Q: The target is a YtkA-like domain-containing protein from Acetobacter.

Target sequence: MADFTFKRGTTFLITCIVQDRTGVPVDLGRVRVAADLRDAQNTLIAPLEASVVPDQPGTYTLAYPGDTSGWPLTVLRTDVQFTDLDGTIMQTQTITIAVVDRVTQ

Starting minibinder: SSEEERRRAIERVREVLIEIFELKEEEGVNEAGFSPKNMNPSGSPERLAKYYRFFKILARVFEANIDNYSPRLQELMRKFVRLFKEELEQ

This is the structural model for those sequences.
């Protein structure tokens, strides 16, 4: 089963919180954030726009500022890459998203 | 000052964003799941630049998806995009 379901043709804008093991949000003050949405063959479906949410510790958004109605009806994968000023790279676990059609239009 | 003018512009844009997210909650369409009420845009030029980047992304998302929202949300989102472009993007 996919981790999430996304109805294509709607807006892709989600908010994520990075926390340490004790549930405390991690300061993302000087990290670069990047994310891609890809299919099972690693074909790029959507480069996601990532941004740290100001004044909300550990919080970032992933957005696609375009039309999602053409996305394939399949399971897509994404993860988030953080790169700090020292060049250290941290990768989140992969999230799967099942793309489906809307019922109401 | 130029910095103070930019800070005031960011606050005006934030106020419209609050209206947008309050209406999205009322309509049950808050896909983002955050609240702009907690934002405090005071501070250093570095912090103001983070607000600019964040608002730029939101403006692009709203513009690209404008037809998917109610007419009341569309009006607020157009106002947000217009204010961002006129006050901050120059």
């Amino acid at each position: 089963m996919a981790d999430f379901t996304f109805k294509r043709g709607t807006t892709f804008l989600i908010t994520c919180i990075v926390q340490d093991r004790t549930g405390v949000p991690v300061d993302l003050g000087r990290v670069r954030v990047a994310a891609d949405l890809r299919d099972a063959q690693n074909t790029l479906i959507a480069p996601l726009e990532a941004s740290v949410v100001p004044d909300q510790p550990g919080t970032y958004t992933l957005a696609y500022p375009g039309d999602t109605s053409g996305w394939p009806l399949t399971v897509l994968r994404t993860d988030v890459q953080f790169t700090d000023l020292d060049g250290t790279i941290m990768q989140t676990q992969t999230i799967t998203i099942a793309v489906v059609d809307r019922v109401t239009q | 000052s130029s910095e103070e003018e930019r800070r005031r512009a960011i606050e005006r844009v934030r106020e419209v964003l609050i209206e947008i997210f309050e209406l999205k909650e009322e309509e049950g369409v808050n896909e983002a799941g955050f609240s702009p009420k907690n934002m405090n845009p005071s501070g250093s030029p570095e912090r103001l630049a983070k607000y600019y980047r964040f608002f730029k992304i939101l403006a692009r998302v709203f513009e690209a998806n404008i037809d998917n929202y109610s007419p009341r949300l569309q009006e607020l989102m157009r106002k947000f995009v217009r204010l961002f472009k006129e006050e901050l993007e120059q």

A: All structures and binding changes here are computed predictions, with nothing measured in the lab.

Q: The first mutant carries p.Ser35Asp in a binder loop and p.Lys50Asp in helix 2. Their original contacts are unknown, since the starting binder has no reliable pose. Might it be expected to bind more poorly?

A: No, it should bind far better, and it becomes the working design. Asp35 grazes target Gln56, and Asp50 grazes target Pro54. Added negative charge may help, but such light contacts don't explain the gain.

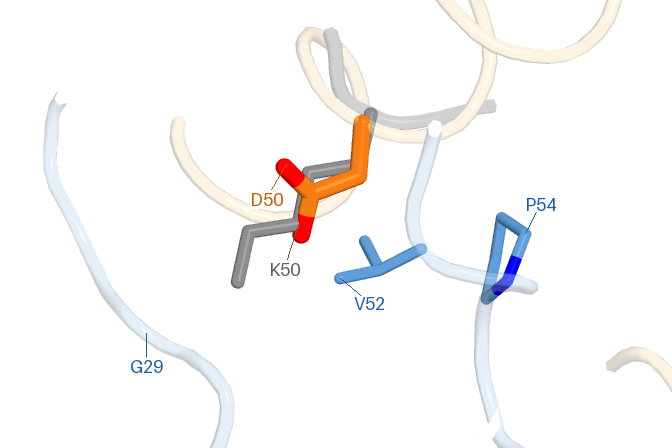
Binder p.Lys50Asp near target Gly29, Val52 and Pro54, with the old side chain gray, the new one orange and target residues blue. Dashes in these pictures mark polar contacts in a single prediction; the text counts only contacts that most of the models share.

Q: Loop residue Ala32 brushes target Leu13 and Thr15, while helix residue Arg60 salt-bridges target Glu49 and rests on Pro65. Which way would p.Ala32Glu with p.Arg60Val move binding?

A: Sharply downward in the prediction, with no reliable pose left. Valine cannot pair with target Glu49, and glutamate may fit poorly beside target Leu13.

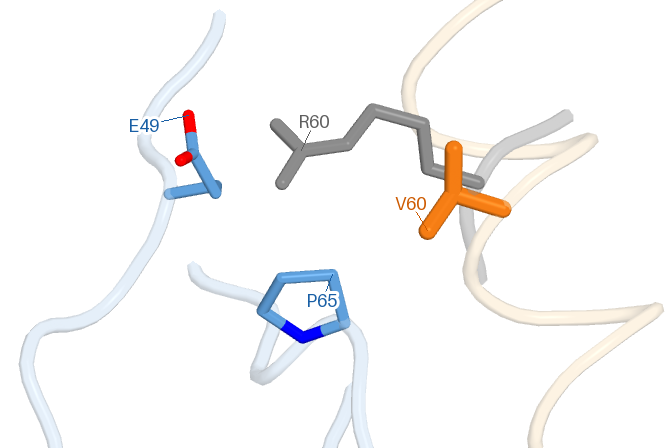
Binder p.Arg60Val with target Glu49 and Pro65.

Q: In helix 2, Arg47 salt-bridges target Asp55, and Leu58 packs against target Leu13. Is the binder worse after p.Arg47Tyr and p.Leu58Phe?

A: Yes, it is predicted to bind far worse, with no dependable placement. Losing the charge pair or crowding target Leu13 could each be responsible.

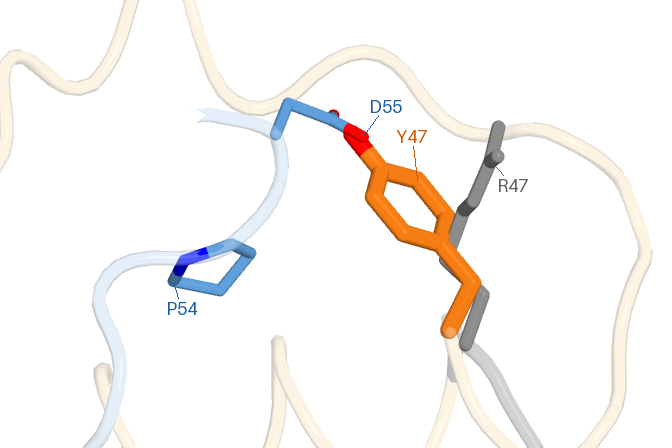
Binder p.Arg47Tyr, overlaid on the earlier pose, with target Pro54 and Asp55.

Q: Tyr51 lies against target Pro54 and hydrogen-bonds to Asp55. Further along the helix, Asn68 lies against target Thr10 and hydrogen-bonds to Thr11. Do p.Tyr51Lys and p.Asn68Met improve affinity?

A: No, predicted affinity drops steeply and the pose becomes uncertain. Flexible lysine is probably a poor replacement for a ring against proline, though methionine also gives up a hydrogen bond.

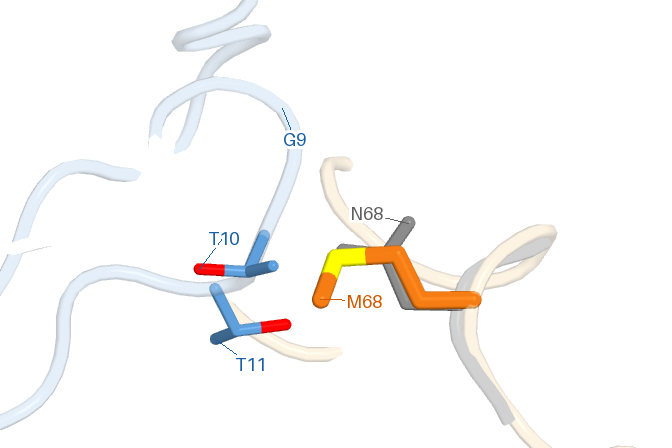
Binder p.Asn68Met, overlaid on the earlier pose, with target Gly9, Thr10 and Thr11.

Q: Arg47 pairs with target Asp55, and Asp50 just reaches target Pro54. Do p.Arg47Glu and p.Asp50Ser make the binder less effective?

A: Yes, far less effective in the model, which finds no convincing pose. Glutamate plausibly turns attraction to target Asp55 into repulsion, although the serine may contribute.

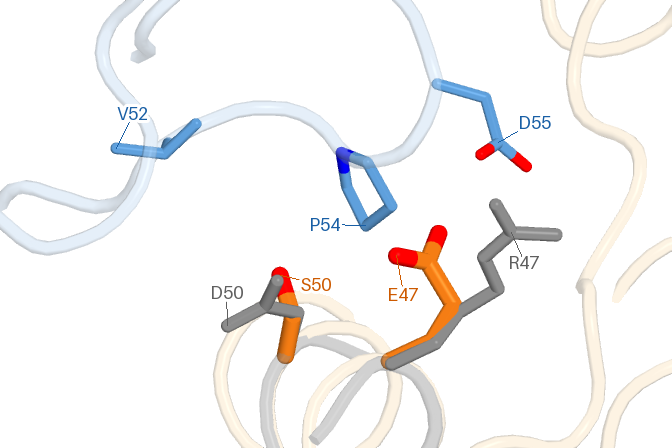
Binder p.Arg47Glu and p.Asp50Ser with target Val52, Pro54 and Asp55.

Q: Loop residue Phe34 packs against target Val53, and Asn68 meets target Thr10 and Thr11. Is the mutant with p.Phe34Tyr and p.Asn68Leu better, worse or tied?

A: A predicted tie, so the working design stays. Tyr34 only skims target Val53 and Gln56, and Leu68 keeps target Thr10 without bonding to Thr11. Binder Gly33 loses its backbone bond to target Thr15, and Leu58 leaves target Leu13. The Asn68 hydrogen bond thus seems dispensable, casting more suspicion on the earlier Lys51.

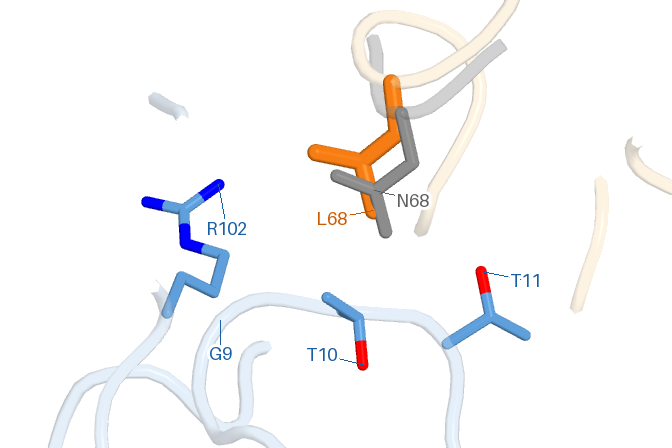
Binder p.Asn68Leu with target Gly9, Thr10, Thr11 and Arg102.

Q: In the loop, Glu31 grazes target Thr11 and Leu13, and Asn38 grazes target Asp55. Might p.Glu31Gln with p.Asn38Phe weaken binding?

A: Yes, poorer binding is expected. Gln31 makes no lasting contact, and Phe38 still only grazes target Asp55. These marginal contacts leave the decline unexplained.

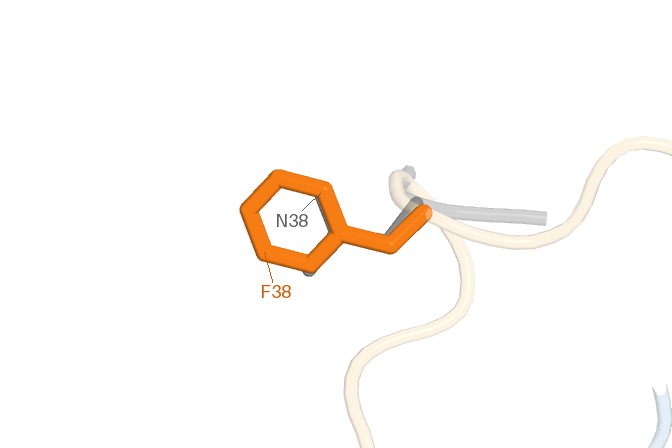
Binder p.Asn38Phe, with no target residue close enough to draw.

Q: With Glu31 near target Thr11 and Leu13, and Phe34 against target Val53, where would p.Glu31Met and p.Phe34Ala move binding?

A: Predicted binding stays about level, and neither is kept. Met31 brushes target Leu13, and Ala34 still packs against target Val53. Binder Ala32 gains packing with target Ile14, and Ile57 with target Ala50. Position 34 apparently needs no ring.

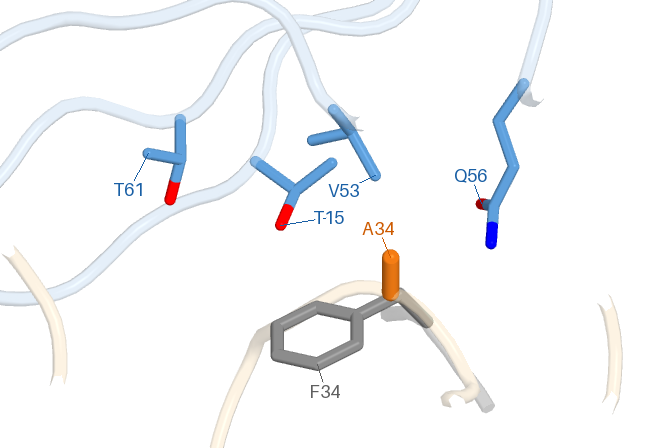
Binder p.Phe34Ala with target Thr15, Val53, Gln56 and Thr61.

Q: Arg47 bridges to target Asp55, and helix residue Val61 sits against target Pro65. Is the binder worse after p.Arg47Lys and p.Val61Tyr?

A: Yes, far worse by prediction, and without a trustworthy pose. Lysine keeps the charge, so I suspect that tyrosine is too bulky at 61 or that arginine's shape matters at 47.

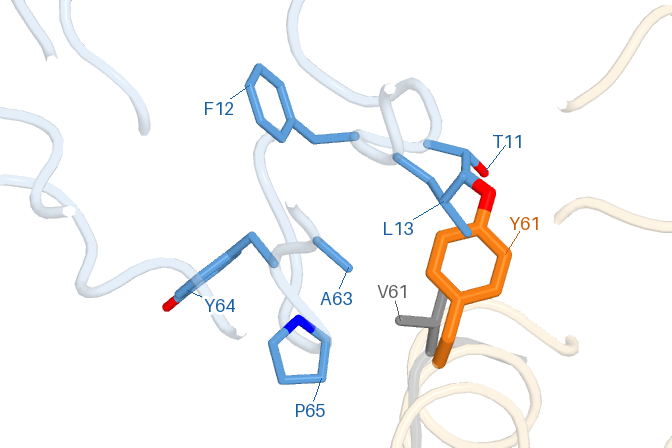
Binder p.Val61Tyr with target Leu13, Ala63, Tyr64 and Pro65.

Q: Phe34 contacts target Val53, and helix residue Ile57 packs against target Glu49 and Ser51. Do p.Phe34Leu and p.Ile57Val improve affinity?

A: Yes, predicted affinity improves, and both enter the working design. Leu34 packs against target Val53 and Thr61, while Val57 keeps only target Glu49. The backbone bond to target Thr15 shifts from binder Gly33 to Ala32, and Tyr51 adds packing with target Asp55. The smaller side chains may let the surfaces settle together, but their effects can't be separated.

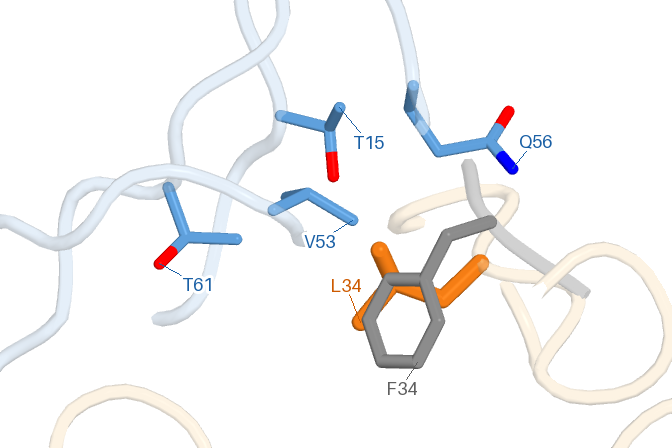
Binder p.Phe34Leu with target Thr15, Val53, Gln56 and Thr61.

Q: Loop residue Met39 lightly touches target Val53, Pro54 and Asp55, and helix residue Phe54 covers target Val53 and Pro54. Do p.Met39Ile and p.Phe54His make the binder less effective?

A: Yes, modelled binding falls greatly, and no reliable pose remains. Polar histidine probably suits this nonpolar patch poorly, and branched isoleucine lacks methionine's reach.

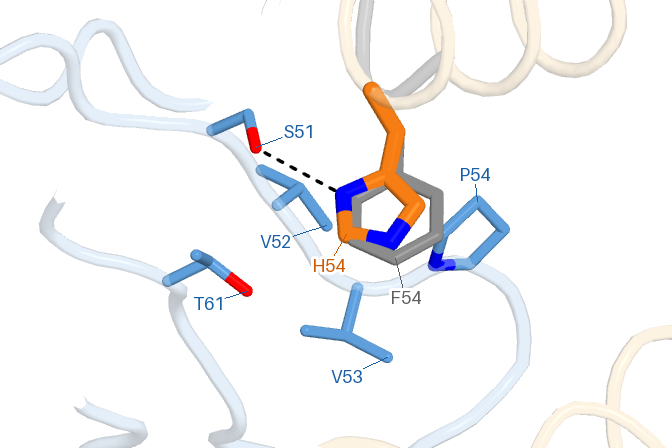
Binder p.Phe54His with target Ser51, Val53, Pro54 and Thr61.

Q: Both in loops, Ser44 hydrogen-bonds to target Asp55, and Tyr69 packs against and hydrogen-bonds to target Thr11. Are p.Ser44Arg and p.Tyr69Phe together better, worse or tied?

A: Much worse, as predicted binding goes. Arg44 finds no stable partner, Phe69 only skims target Thr11, and binder Asn68 loses its bond to that threonine. Removing hydroxyls likely loosens both ends of the interface.

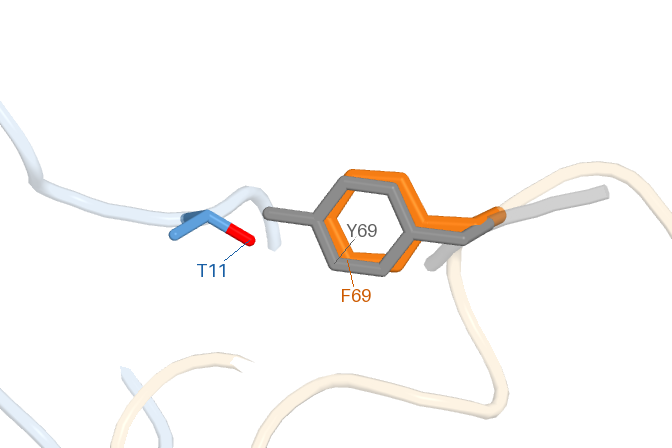
Binder p.Tyr69Phe with target Thr11.

Q: Arg60 engages target Glu49 and Pro65, and Asn65, also in helix 2, packs against target Thr11. Might p.Arg60Leu with p.Asn65Ser weaken binding?

A: Yes, much poorer binding is expected. Leu60 keeps target Pro65 but loses the salt bridge, and Ser65 makes no lasting contact. Binder Leu58 leaves target Leu13, though Asp35 gains a backbone bond to target Gln56. Both Arg60 replacements suggest its charge matters, although neither comes alone.

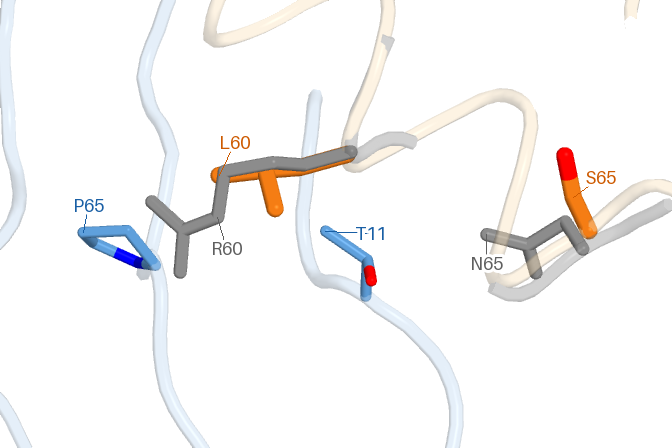
Binder p.Asn65Ser and p.Arg60Leu with target Thr11 and Pro65, the old binder overlaid on the new pose.

Q: Ala32 packs against target Leu13 and bonds through its backbone to Thr15, while Met39 brushes target Val53, Pro54 and Asp55. Which way would p.Ala32Leu and p.Met39Ala move binding?

A: Far downward in the model. Leu32 moves to target Ile14 without the backbone bond, and Ala39 loses steady contact. Binder Glu31 gains target Thr11, but Ser44 releases target Asp55. Extra bulk at 32 may displace the loop.

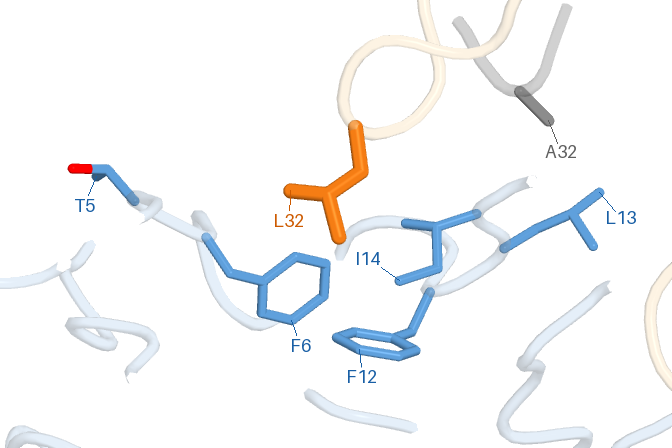
Binder p.Ala32Leu with target Phe12, Leu13 and Ile14, the old binder overlaid on the new pose.

Q: Asn38 grazes target Asp55 and Gln56. Tyr51 packs against target Pro54 and Asp55 and hydrogen-bonds to the latter. Is the binder worse after p.Asn38Val and p.Tyr51Lys?

A: Yes, it should bind far worse, with its pose unresolved. Lys51 now features in two steep declines, suggesting that a positive charge near target Asp55 cannot replace the ring.

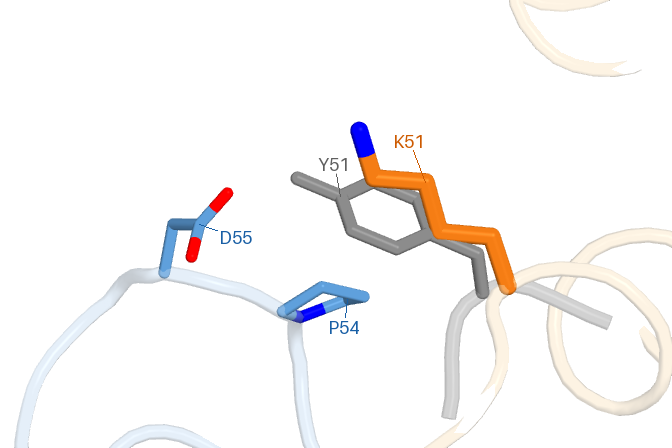
Binder p.Tyr51Lys, overlaid on the earlier pose, with target Pro54 and Asp55.

Q: Phe54 covers target Val53 and Pro54, and Val61 meets target Pro65. Do p.Phe54Leu and p.Val61Arg improve affinity?

A: No, computed affinity drops heavily, and no dependable pose emerges. Leucine may cover the patch less well, and arginine, like tyrosine before it, may be too large at 61.

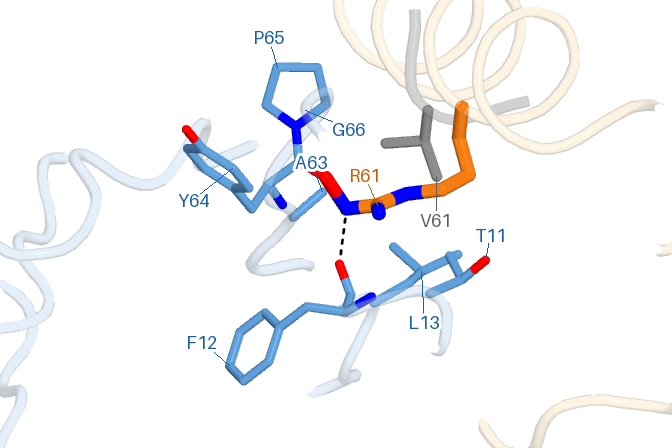
Binder p.Val61Arg with target Leu13, Tyr64, Pro65 and Gly66.

Q: Tyr51 contacts target Pro54 and bonds to target Asp55, while nearby Arg53 has no stable target partner. Do p.Tyr51Phe and p.Arg53Phe make the binder less effective?

A: No, it is predicted to be more effective, and both join the working design. Phe51 keeps target Pro54, and Phe53 brushes target Ser51. Binder Arg47 re-forms its salt bridge to target Asp55, Met39 packs against target Val53, and Asp50 against target Arg30. Binder Ser44, Ala64 and Asn68 lose contacts with target Asp55, Gly66 and the Gly9 backbone, respectively. The ring at 51 seems to matter more than its hydroxyl, though either substitution could drive the gain.

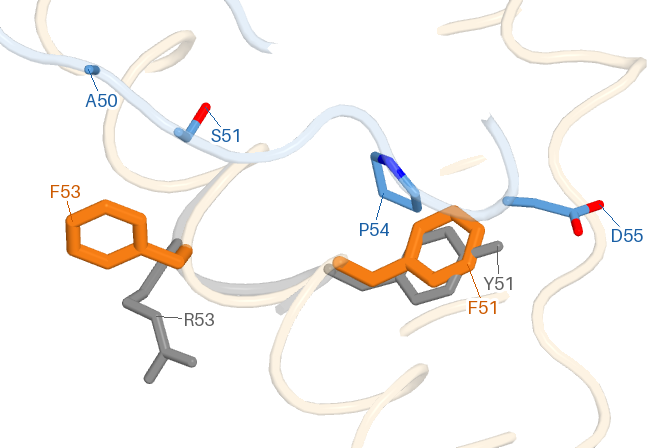
Binder p.Tyr51Phe and p.Arg53Phe with target Ala50, Ser51, Pro54 and Asp55.

Q: Asp50 now salt-bridges target Arg30 and packs against it and Pro54, while Phe54 covers target Val53 and Pro54. Are p.Asp50Ile and p.Phe54Tyr together better, worse or tied?

A: Far worse, by prediction. Ile50 packs against target Arg30, Val52 and Pro54 but cannot form the salt bridge, and Tyr54 keeps the old ring's partners. Binder Ala32, Met39 and Tyr69 lose packing with target Leu13, Val53 and Thr11, respectively. The missing charge pair or the added hydroxyl may unsettle the fit.

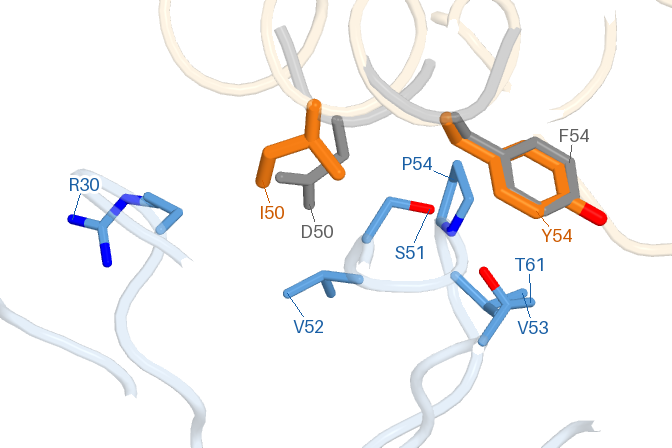
Binder p.Phe54Tyr and p.Asp50Ile with target Arg30, Val52, Val53 and Pro54.

Q: Phe51 rests on target Pro54, and Val57 on target Glu49. Might p.Phe51Tyr with p.Val57Lys weaken binding?

A: Yes, much weaker binding is expected. Tyr51 regains target Asp55, but Lys57 bonds to the backbone of target Ala50 instead of pairing with Glu49. Binder Phe54 gains target Ser51 and Thr61, while Leu34, Met39 and Asp50 lose packing with target Thr61, Val53 and Arg30, respectively. Earlier working designs accommodate Tyr51, so lysine is the likelier cause, though the reversion may contribute.

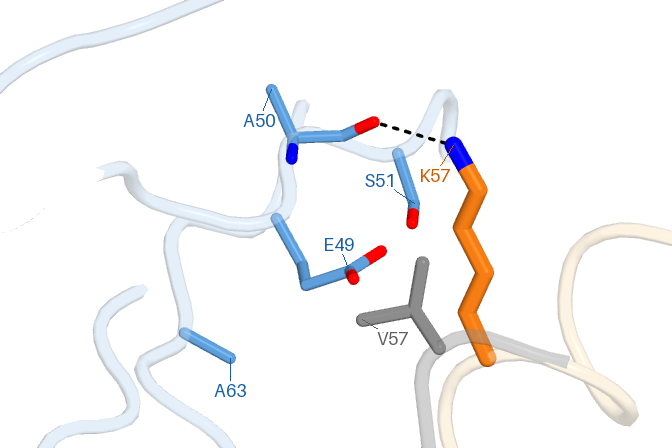
Binder p.Val57Lys with target Glu49, Ala50, Ser51 and Ala63.

Q: Which design is best overall?

A: The one combining p.Phe34Leu, p.Ser35Asp, p.Lys50Asp, p.Tyr51Phe, p.Arg53Phe and p.Ile57Val. It has a confident modelled interface and is predicted to bind far better than the start.

Final sequence: SSEEERRRAIERVREVLIEIFELKEEEGVNEAGLDPKNMNPSGSPERLADFYFFFKVLARVFEANIDNYSPRLQELMRKFVRLFKEELEQ

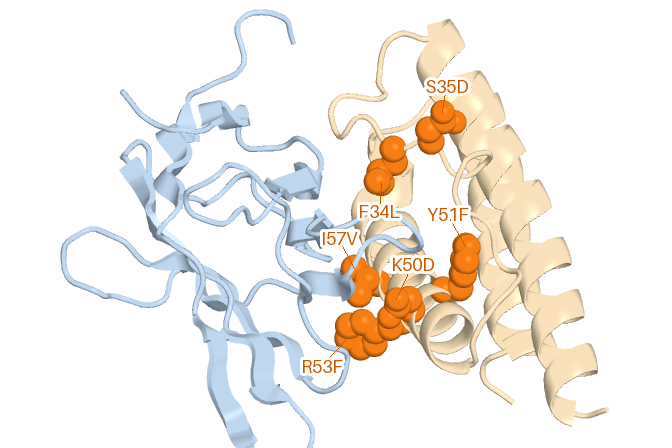
The whole final complex, with the target pale blue, the binder pale orange and side chains that differ from the start as orange spheres.

Q: What does this target want from a binder?

A: The predictions favor nonpolar cover for target Val53 and Pro54, supplied by binder Leu34, Met39, Phe51 and Phe54. Around it they favor matched charges: binder Arg47 with target Asp55, Asp50 with target Arg30, and Arg60 with target Glu49.

They also favor compact side chains: binder Ala32 by target Leu13 and Thr15, Val57 by target Glu49, Leu58 by target Leu13, and Val61 by target Pro65. Binder Asn65 and Tyr69 hold target Thr11, while positions 34 and 68 appear more forgiving.

They disfavor removing those charge pairs, adding bulk at binder positions 32 or 61, placing lysine at 51 or 57, and replacing Phe54. Because every mutant pairs two substitutions, each single-position preference remains an inference.